The target is an EthD family reductase from Pseudomonadota.

Target sequence: MRMKGKTEMIKTTLLYPNHDGARFDFDYYENSHLPMVLARLGSAIKHIGIDRGVAGGAPNASSPFVVLAHMQFESVEEFQRAMAPHLEHIMQDVPNFTDIVPVPMISTSILEA

Starting nanobody, numbered sequentially along its chain: EVQLVESGGGVVQPGGSLRLSCAASGFSIMFYDLYWYRQAAGIERELIASINAGGATNYVDSVKGRFTISRDNSENTMYLQMNSLRAEDTGLYYCTADFFLSNFFGVPGLLQYWGQGTLVTVSS

Backbone model:
Amino acid sequence: MRMKGKTEMIKTTLLYPNHDGARFDFDYYENSHLPMVLARLGSAIKHIGIDRGVAGGAPNASSPFVVLAHMQFESVEEFQRAMAPHLEHIMQDVPNFTDIVPVPMISTSILEA
Amino acid sequence: EVQLVESGGGVVQPGGSLRLSCAASGFSIMFYDLYWYRQAAGIERELIASINAGGATNYVDSVKGRFTISRDNSENTMYLQMNSLRAEDTGLYYCTADFFLSNFFGVPGLLQYWGQGTLVTVSS
Repeated sequence: MRMKGKTEMIKTTLLYPNHDGARFDFDYYENSHLPMVLARLGSAIKHIGIDRGVAGGAPNASSPFVVLAHMQFESVEEFQRAMAPHLEHIMQDVPNFTDIVPVPMISTSILEA
Repeated sequence: EVQLVESGGGVVQPGGSLRLSCAASGFSIMFYDLYWYRQAAGIERELIASINAGGATNYVDSVKGRFTISRDNSENTMYLQMNSLRAEDTGLYYCTADFFLSNFFGVPGLLQYWGQGTLVTVSS
């Protein structure tokens, strides 16, 4: 029998809202920005999922978000410790791929299949 | 080098207008909440206007309807349009930038910048 620890894995999510005139350079993001972030954060990232918006919930609705960027960490403290030395460099790179101001959230999983 | 540089201060008569600028270099204001503070002689520095990264504005009652804060992210500059100036508006005006995701990333106060100030004198 495996005892589940009290460790609460967390997910960080940056949601990039879709609005008229929004610019998002997927080529730069995928080939330059994300590799740099992955290299800087290393093993602190336990899982990464990057989603491109396809559609909204209503008939024929466009997606409310261009991109959802998910990362998983052992804890909020680990996320923040891993980010701190790289944050300025990472944030200085953001204008190279987008003019969208992201919406941040932190969550924990209720269910993983 | 990170800098915020205020300009546009000067001497103006009561009822006059001035436009202050706050130009940023070494970082993009895109992810920053921006603020104007003023300090009159012998008084604590006070917040007078703010504009967050999303563009929402707030003002203290003493300047509402007379002052307008704005930002131009493409020019990396914030502005304060000051109309109907009064003697009590005299003081040193500072701009500040505060990283809007500082709590999310756990870096409170780490990415906060201040200008050196520009003097506004309202006198006849």

All structures and outcomes described here are computed, and none has been confirmed by experiment.

## Step 1: Positions 30 and 105

Problem: The binder's Met30, in CDR1, rests on target Asp99, Ile100 and Val101, while its Phe105, in CDR3, lies against target Phe79, Met83 and Leu87. What does M30R/F105W do?

Solution: The pair is predicted to be deleterious, so the starting design remains the parent, the best design so far. The variant cannot be placed reliably on the target. Either the new charge or the larger ring could be responsible.

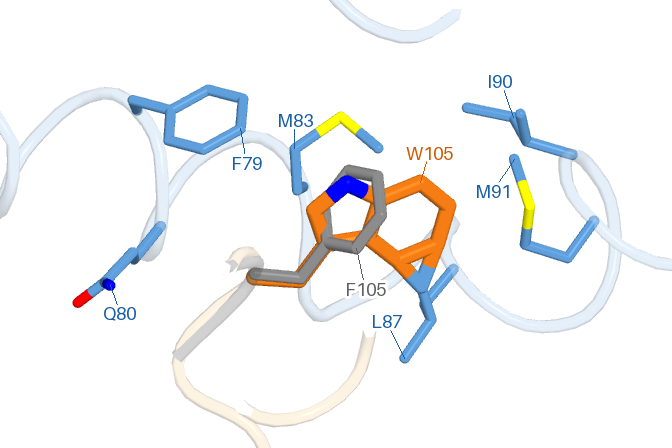
F105W, with the old side chain in gray, the new one in orange and target residues, including Phe79, Met83 and Leu87, in blue. The close-ups each come from a single predicted structure, whose polar contacts are dashed; the text counts only contacts that most of the models share.

## Step 2: Positions 31 and 53

Problem: Binder Phe31 contacts target Met91, Val94 and Pro102, and Ala53 in CDR2 grazes target Val101. How does F31Y/A53G compare?

Solution: It is predicted to be neutral, and the parent stays. Both positions keep their contacts, suggesting room for the added hydroxyl, although binder Phe99 and Leu111 lose their packing against target Leu87.

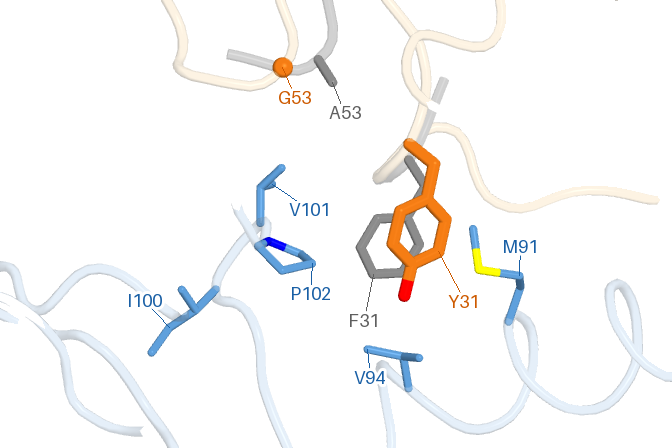
F31Y/A53G beside target Met91, Val94, Val101 and Pro102.

## Step 3: Neighboring rings in CDR3

Problem: Binder Phe104 sits among target Thr12, Leu14, Phe79, Pro104, Met105 and Ile106, and its backbone hydrogen-bonds to target Gln80. Its neighbor Phe105 covers the target's helical patch at Phe79, Met83 and Leu87. What follows from F104G/F105L?

Solution: The calculation strongly disfavors the pair and finds no dependable binding arrangement. Removing both rings probably leaves much of this hydrophobic surface unfilled.

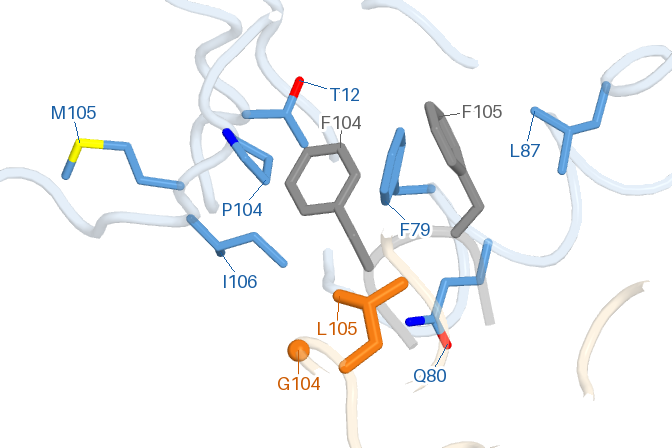
F104G/F105L laid onto the parent's pose, near target Thr12, Phe79, Leu87 and Ile106.

## Step 4: Leucine at 104

Problem: F104L alone puts a branched hydrophobic side chain where the ring meets the target's strands and Phe79. How does leucine fare?

Solution: It is predicted to be strongly deleterious, and the binder's placement becomes uncertain. Hydrophobicity alone seems insufficient in this pocket.

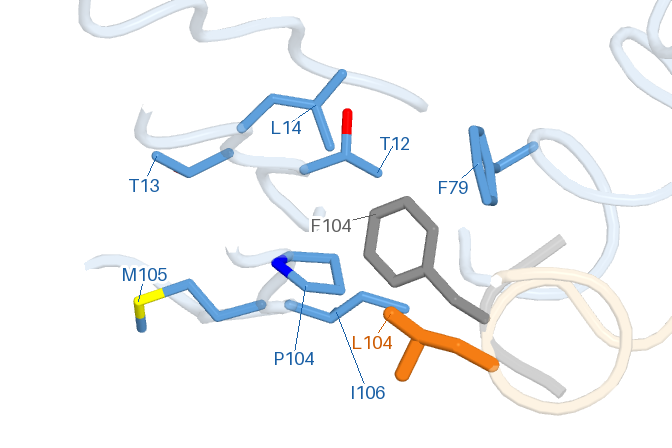
F104L among target Thr12, Leu14, Phe79 and Ile106.

## Step 5: Glutamine at 105

Problem: F105Q substitutes a flexible amide for the ring touching target Phe79, Met83 and Leu87. What is the effect?

Solution: The mutation is disfavored and is not kept. No trustworthy contacts emerge, but a polar amide is plausibly a poor partner for these nonpolar side chains.

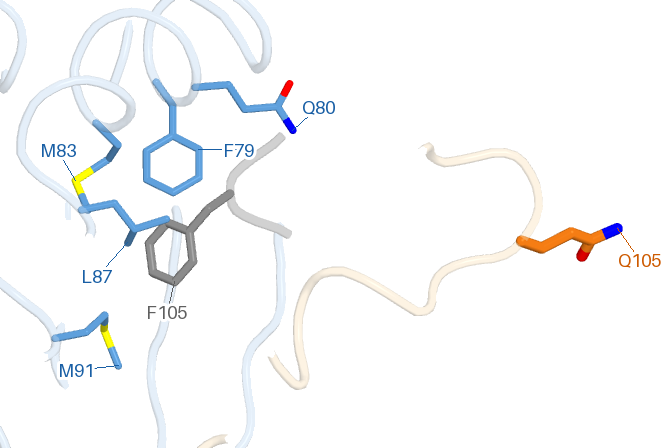
F105Q laid onto the parent's pose, facing target Phe79, Met83 and Leu87.

## Step 6: Positions 28 and 101

Problem: Binder Ser28 brushes target Pro95, and binder Leu101 leans on target Pro104. Where does S28G/L101R rank?

Solution: This pair is predicted to be deleterious, with no clear bound geometry. Glycine may loosen CDR1, or arginine may suit the proline surface less well than leucine does. The two effects cannot be separated.

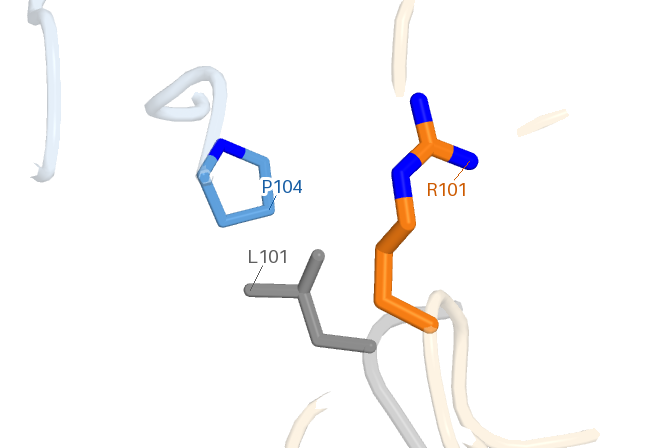
L101R next to target Pro104.

## Step 7: Valine at 104

Problem: Binder Phe104 reaches target Thr12, Leu14 and their pocket neighbors. What happens with the compact side chain of F104V?

Solution: Valine is heavily disfavored, and the complex is again poorly defined. Taken with the leucine and glycine variants, this suggests that the pocket needs the reach and flat face of the phenyl ring.

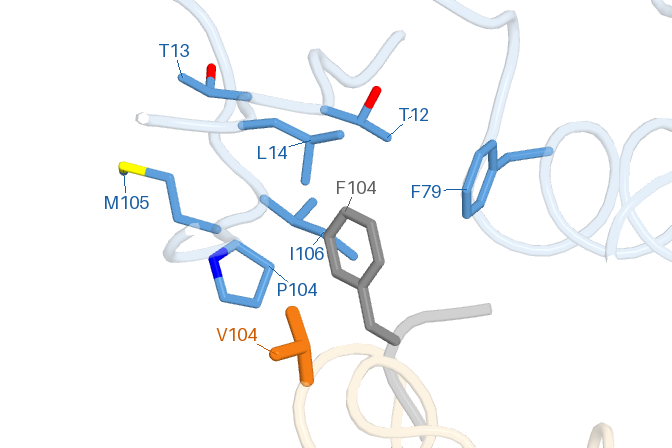
F104V among target Thr12, Leu14, Phe79 and Pro104.

## Step 8: Positions 26 and 105

Problem: Binder Gly26 only skims target Gln92, while binder Phe105 meets target Phe79, Met83 and Leu87. What comes of G26L/F105Y?

Solution: The pair is predicted to be beneficial, and this variant becomes the parent. Leu26 makes a backbone hydrogen bond to target Gln92, and Tyr105 keeps the ring's contacts while adding target Met91. Binder Val107 and Leu111 lose target Ala84 and Leu87, respectively. The gains apparently outweigh the losses, though neither mutation can be credited alone.

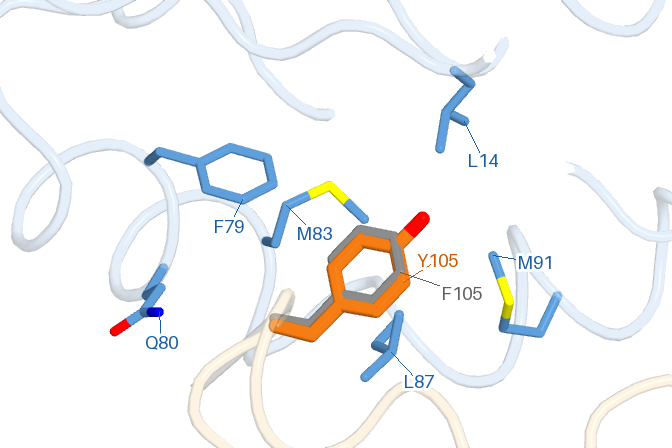
F105Y against target Phe79, Met83, Leu87 and Met91.

## Step 9: Lysine at 105

Problem: Binder Tyr105 now touches target Phe79, Met83, Leu87 and Met91. How does the long, positively charged side chain of Y105K compare?

Solution: The calculation disfavors it by a wide margin and yields no reliable pose. Burying a charge among nonpolar residues is the likely cost.

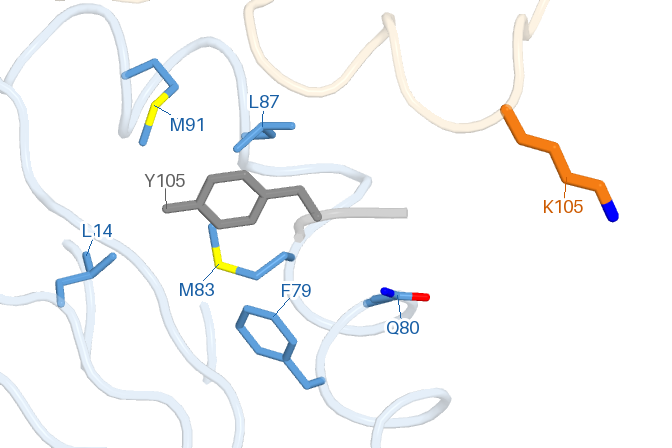
Y105K laid onto the parent's pose, near target Phe79, Met83, Leu87 and Met91.

## Step 10: Threonine at 105

Problem: Y105T retains a hydroxyl, on a shorter side chain, where tyrosine spans the same helical patch. What is the result?

Solution: A strongly deleterious effect is predicted, and the binding mode is unresolved. Threonine is probably too small and polar to cover the surface under the ring.

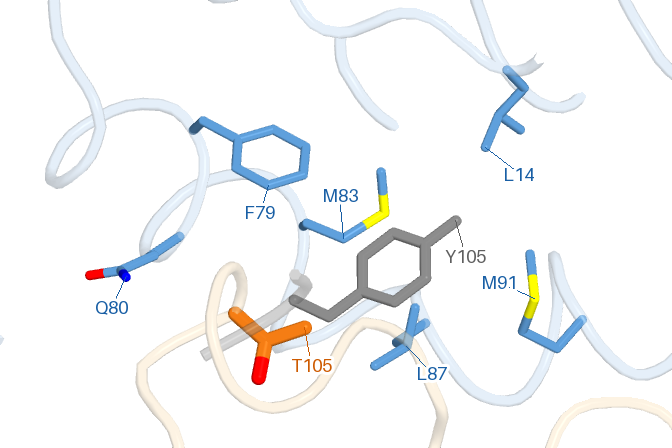
Y105T facing target Phe79, Met83, Leu87 and Met91.

## Step 11: Positions 53 and 105

Problem: Binder Ala53 hardly reaches target Val101, whereas binder Tyr105 lies across the helical patch. What does A53F/Y105E bring?

Solution: This pair is sharply disfavored, so Tyr105 stays. No contacts can be assigned with confidence. As with lysine, a buried charge is a plausible cause, but the new ring at 53 could also contribute.

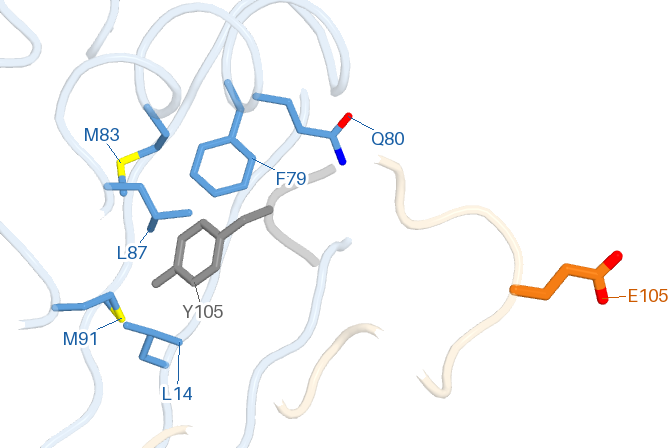
Y105E laid onto the parent's pose, beside target Phe79, Met83, Leu87 and Met91.

## Step 12: Positions 31 and 100

Problem: Binder Phe31 meets target Met91, Val94 and Pro102, and binder Phe100 touches target Val101. How does F31W/F100S fare?

Solution: The prediction is neutral, leaving the parent unchanged. Trp31 keeps the same partners, while Ser100 has no lasting contact. The ring at 100 may matter little, or tryptophan may offset its loss.

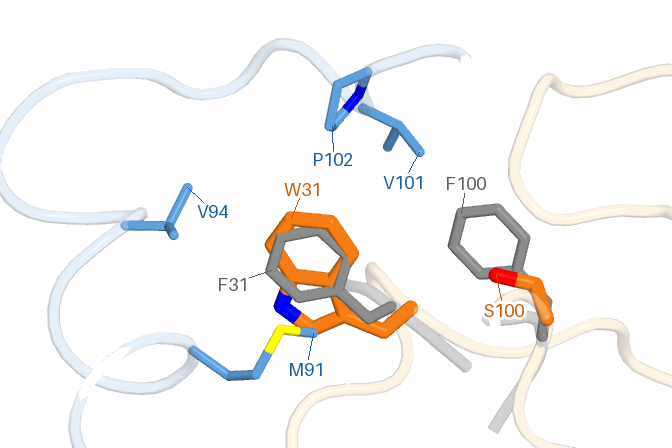
F31W/F100S with target Met91, Val94, Val101 and Pro102.

## Step 13: Tyrosine at 54

Problem: Gly54, in the binder's CDR2, makes no consistent contact with the target. What happens when G54Y puts a large side chain there?

Solution: The calculation favors it, and it is carried forward. Tyr54 settles against target Val101 and Val103 and hydrogen-bonds to the backbone of target Pro102. It probably helps by extending the interface, with a ring for the valines and a hydroxyl for the backbone.

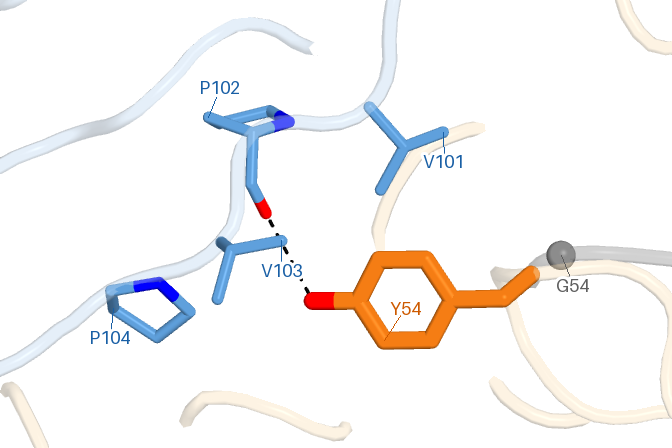
G54Y alongside target Val101, Pro102, Val103 and Pro104.

## Step 14: Isoleucine at 105

Problem: Y105I offers a branched, nonpolar side chain to tyrosine's partners, target Phe79, Met83, Leu87 and Met91. Where does it rank?

Solution: Isoleucine is predicted to be deleterious and is set aside. It holds most of the patch but misses target Met91. Elsewhere, binder Met30 loses target Val94, binder Phe31 loses Met91, and binder Asn103 loses its backbone hydrogen bond to target Gln80. New contacts, from Phe31 to target Val101 and from binder Leu111 to target Leu87 and Glu88, apparently do not compensate. A flat ring seems to fit better.

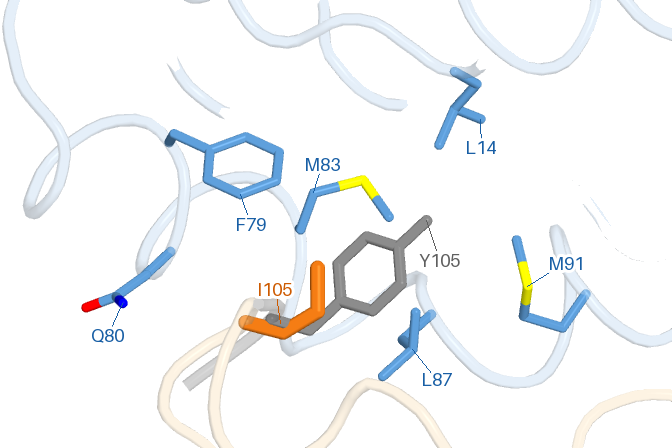
Y105I near target Phe79, Met83, Leu87 and Met91.

## Step 15: Leucine at 31

Problem: Binder Phe31 lies on target Met91, Val94 and Pro102. What does the smaller, aliphatic side chain of F31L do?

Solution: The mutation is predicted to be beneficial and joins the parent. Leu31 retains target Met91 and Val94 and trades Pro102 for Val101, while binder Leu111 gains target Glu88. Since the tyrosine and tryptophan variants were neutral, each with a second mutation, shape may matter more here than aromatic bulk.

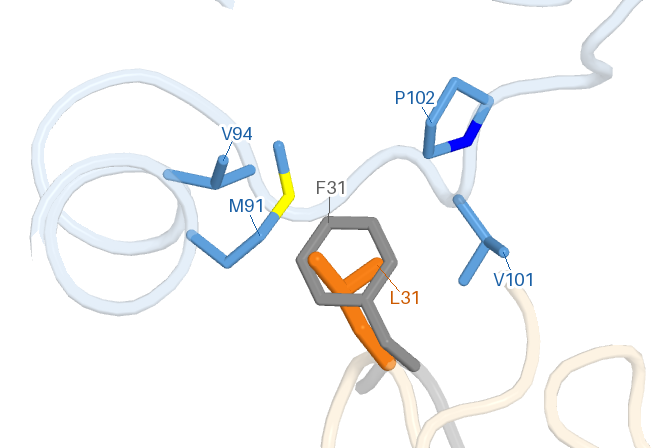
F31L among target Met91, Val94, Val101 and Pro102.

## Step 16: Positions 30 and 54

Problem: Binder Met30 now runs along target Val94, Pro95, Thr98, Asp99, Ile100 and Val101. Binder Tyr54 engages target Val101, Val103 and the Pro102 backbone. What follows from M30L/Y54L?

Solution: The pair is disfavored by the calculation. Leu30 keeps only target Asp99, Leu54 keeps only target Val101 and lacks the hydrogen bond, and binder Leu31 loses target Met91. Leucine seems to lack the reach of either original residue, though each mutation's share is unknown.

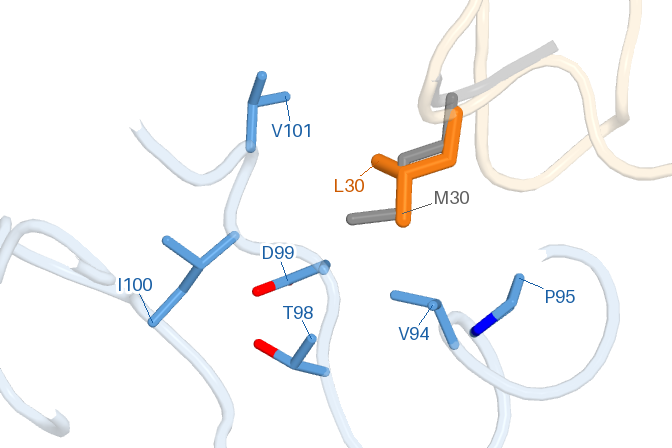
M30L beside target Val94, Pro95, Thr98, Asp99, Ile100 and Val101.

## What this target wants

The best design is the step 15 variant, G26L/F31L/G54Y/F105Y, which the calculation strongly favors over the start.

Final sequence: EVQLVESGGGVVQPGGSLRLSCAASLFSIMLYDLYWYRQAAGIERELIASINAYGATNYVDSVKGRFTISRDNSENTMYLQMNSLRAEDTGLYYCTADFFLSNFYGVPGLLQYWGQGTLVTVSS

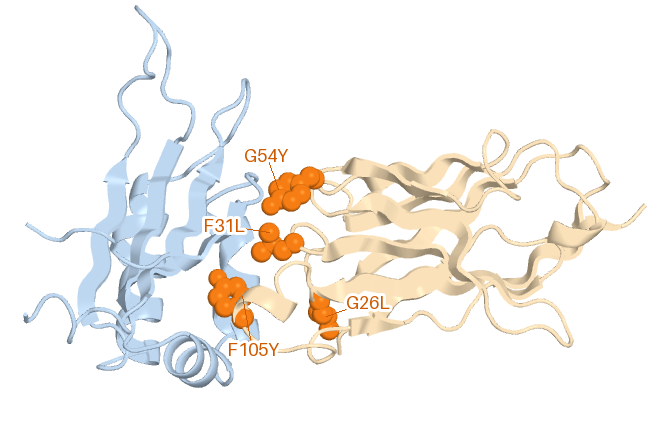
The final complex, with the target in pale blue, the binder in pale orange and the side chains that differ from the start as orange spheres.

The predictions favor a largely hydrophobic interface centered on two CDR3 rings. Binder Phe104 fills the pocket between the target's strands and Phe79, and tyrosine or phenylalanine at binder position 105 covers the helical patch around target Met83 and Leu87. Binder Phe99, Leu101, Val107 and Leu111 add packing around them.

Beyond that core, the predictions favor leucine at binder position 31 and tyrosine at 54, which combines packing with a hydrogen bond to the target's backbone. The long, flexible Met30 appears suited to the target's loop, although its support, like that for binder Leu26, comes only from paired mutations.

The predictions argue most firmly against small or aliphatic residues at binder position 104, and against replacing the ring at 105 with a charged, polar or branched aliphatic side chain.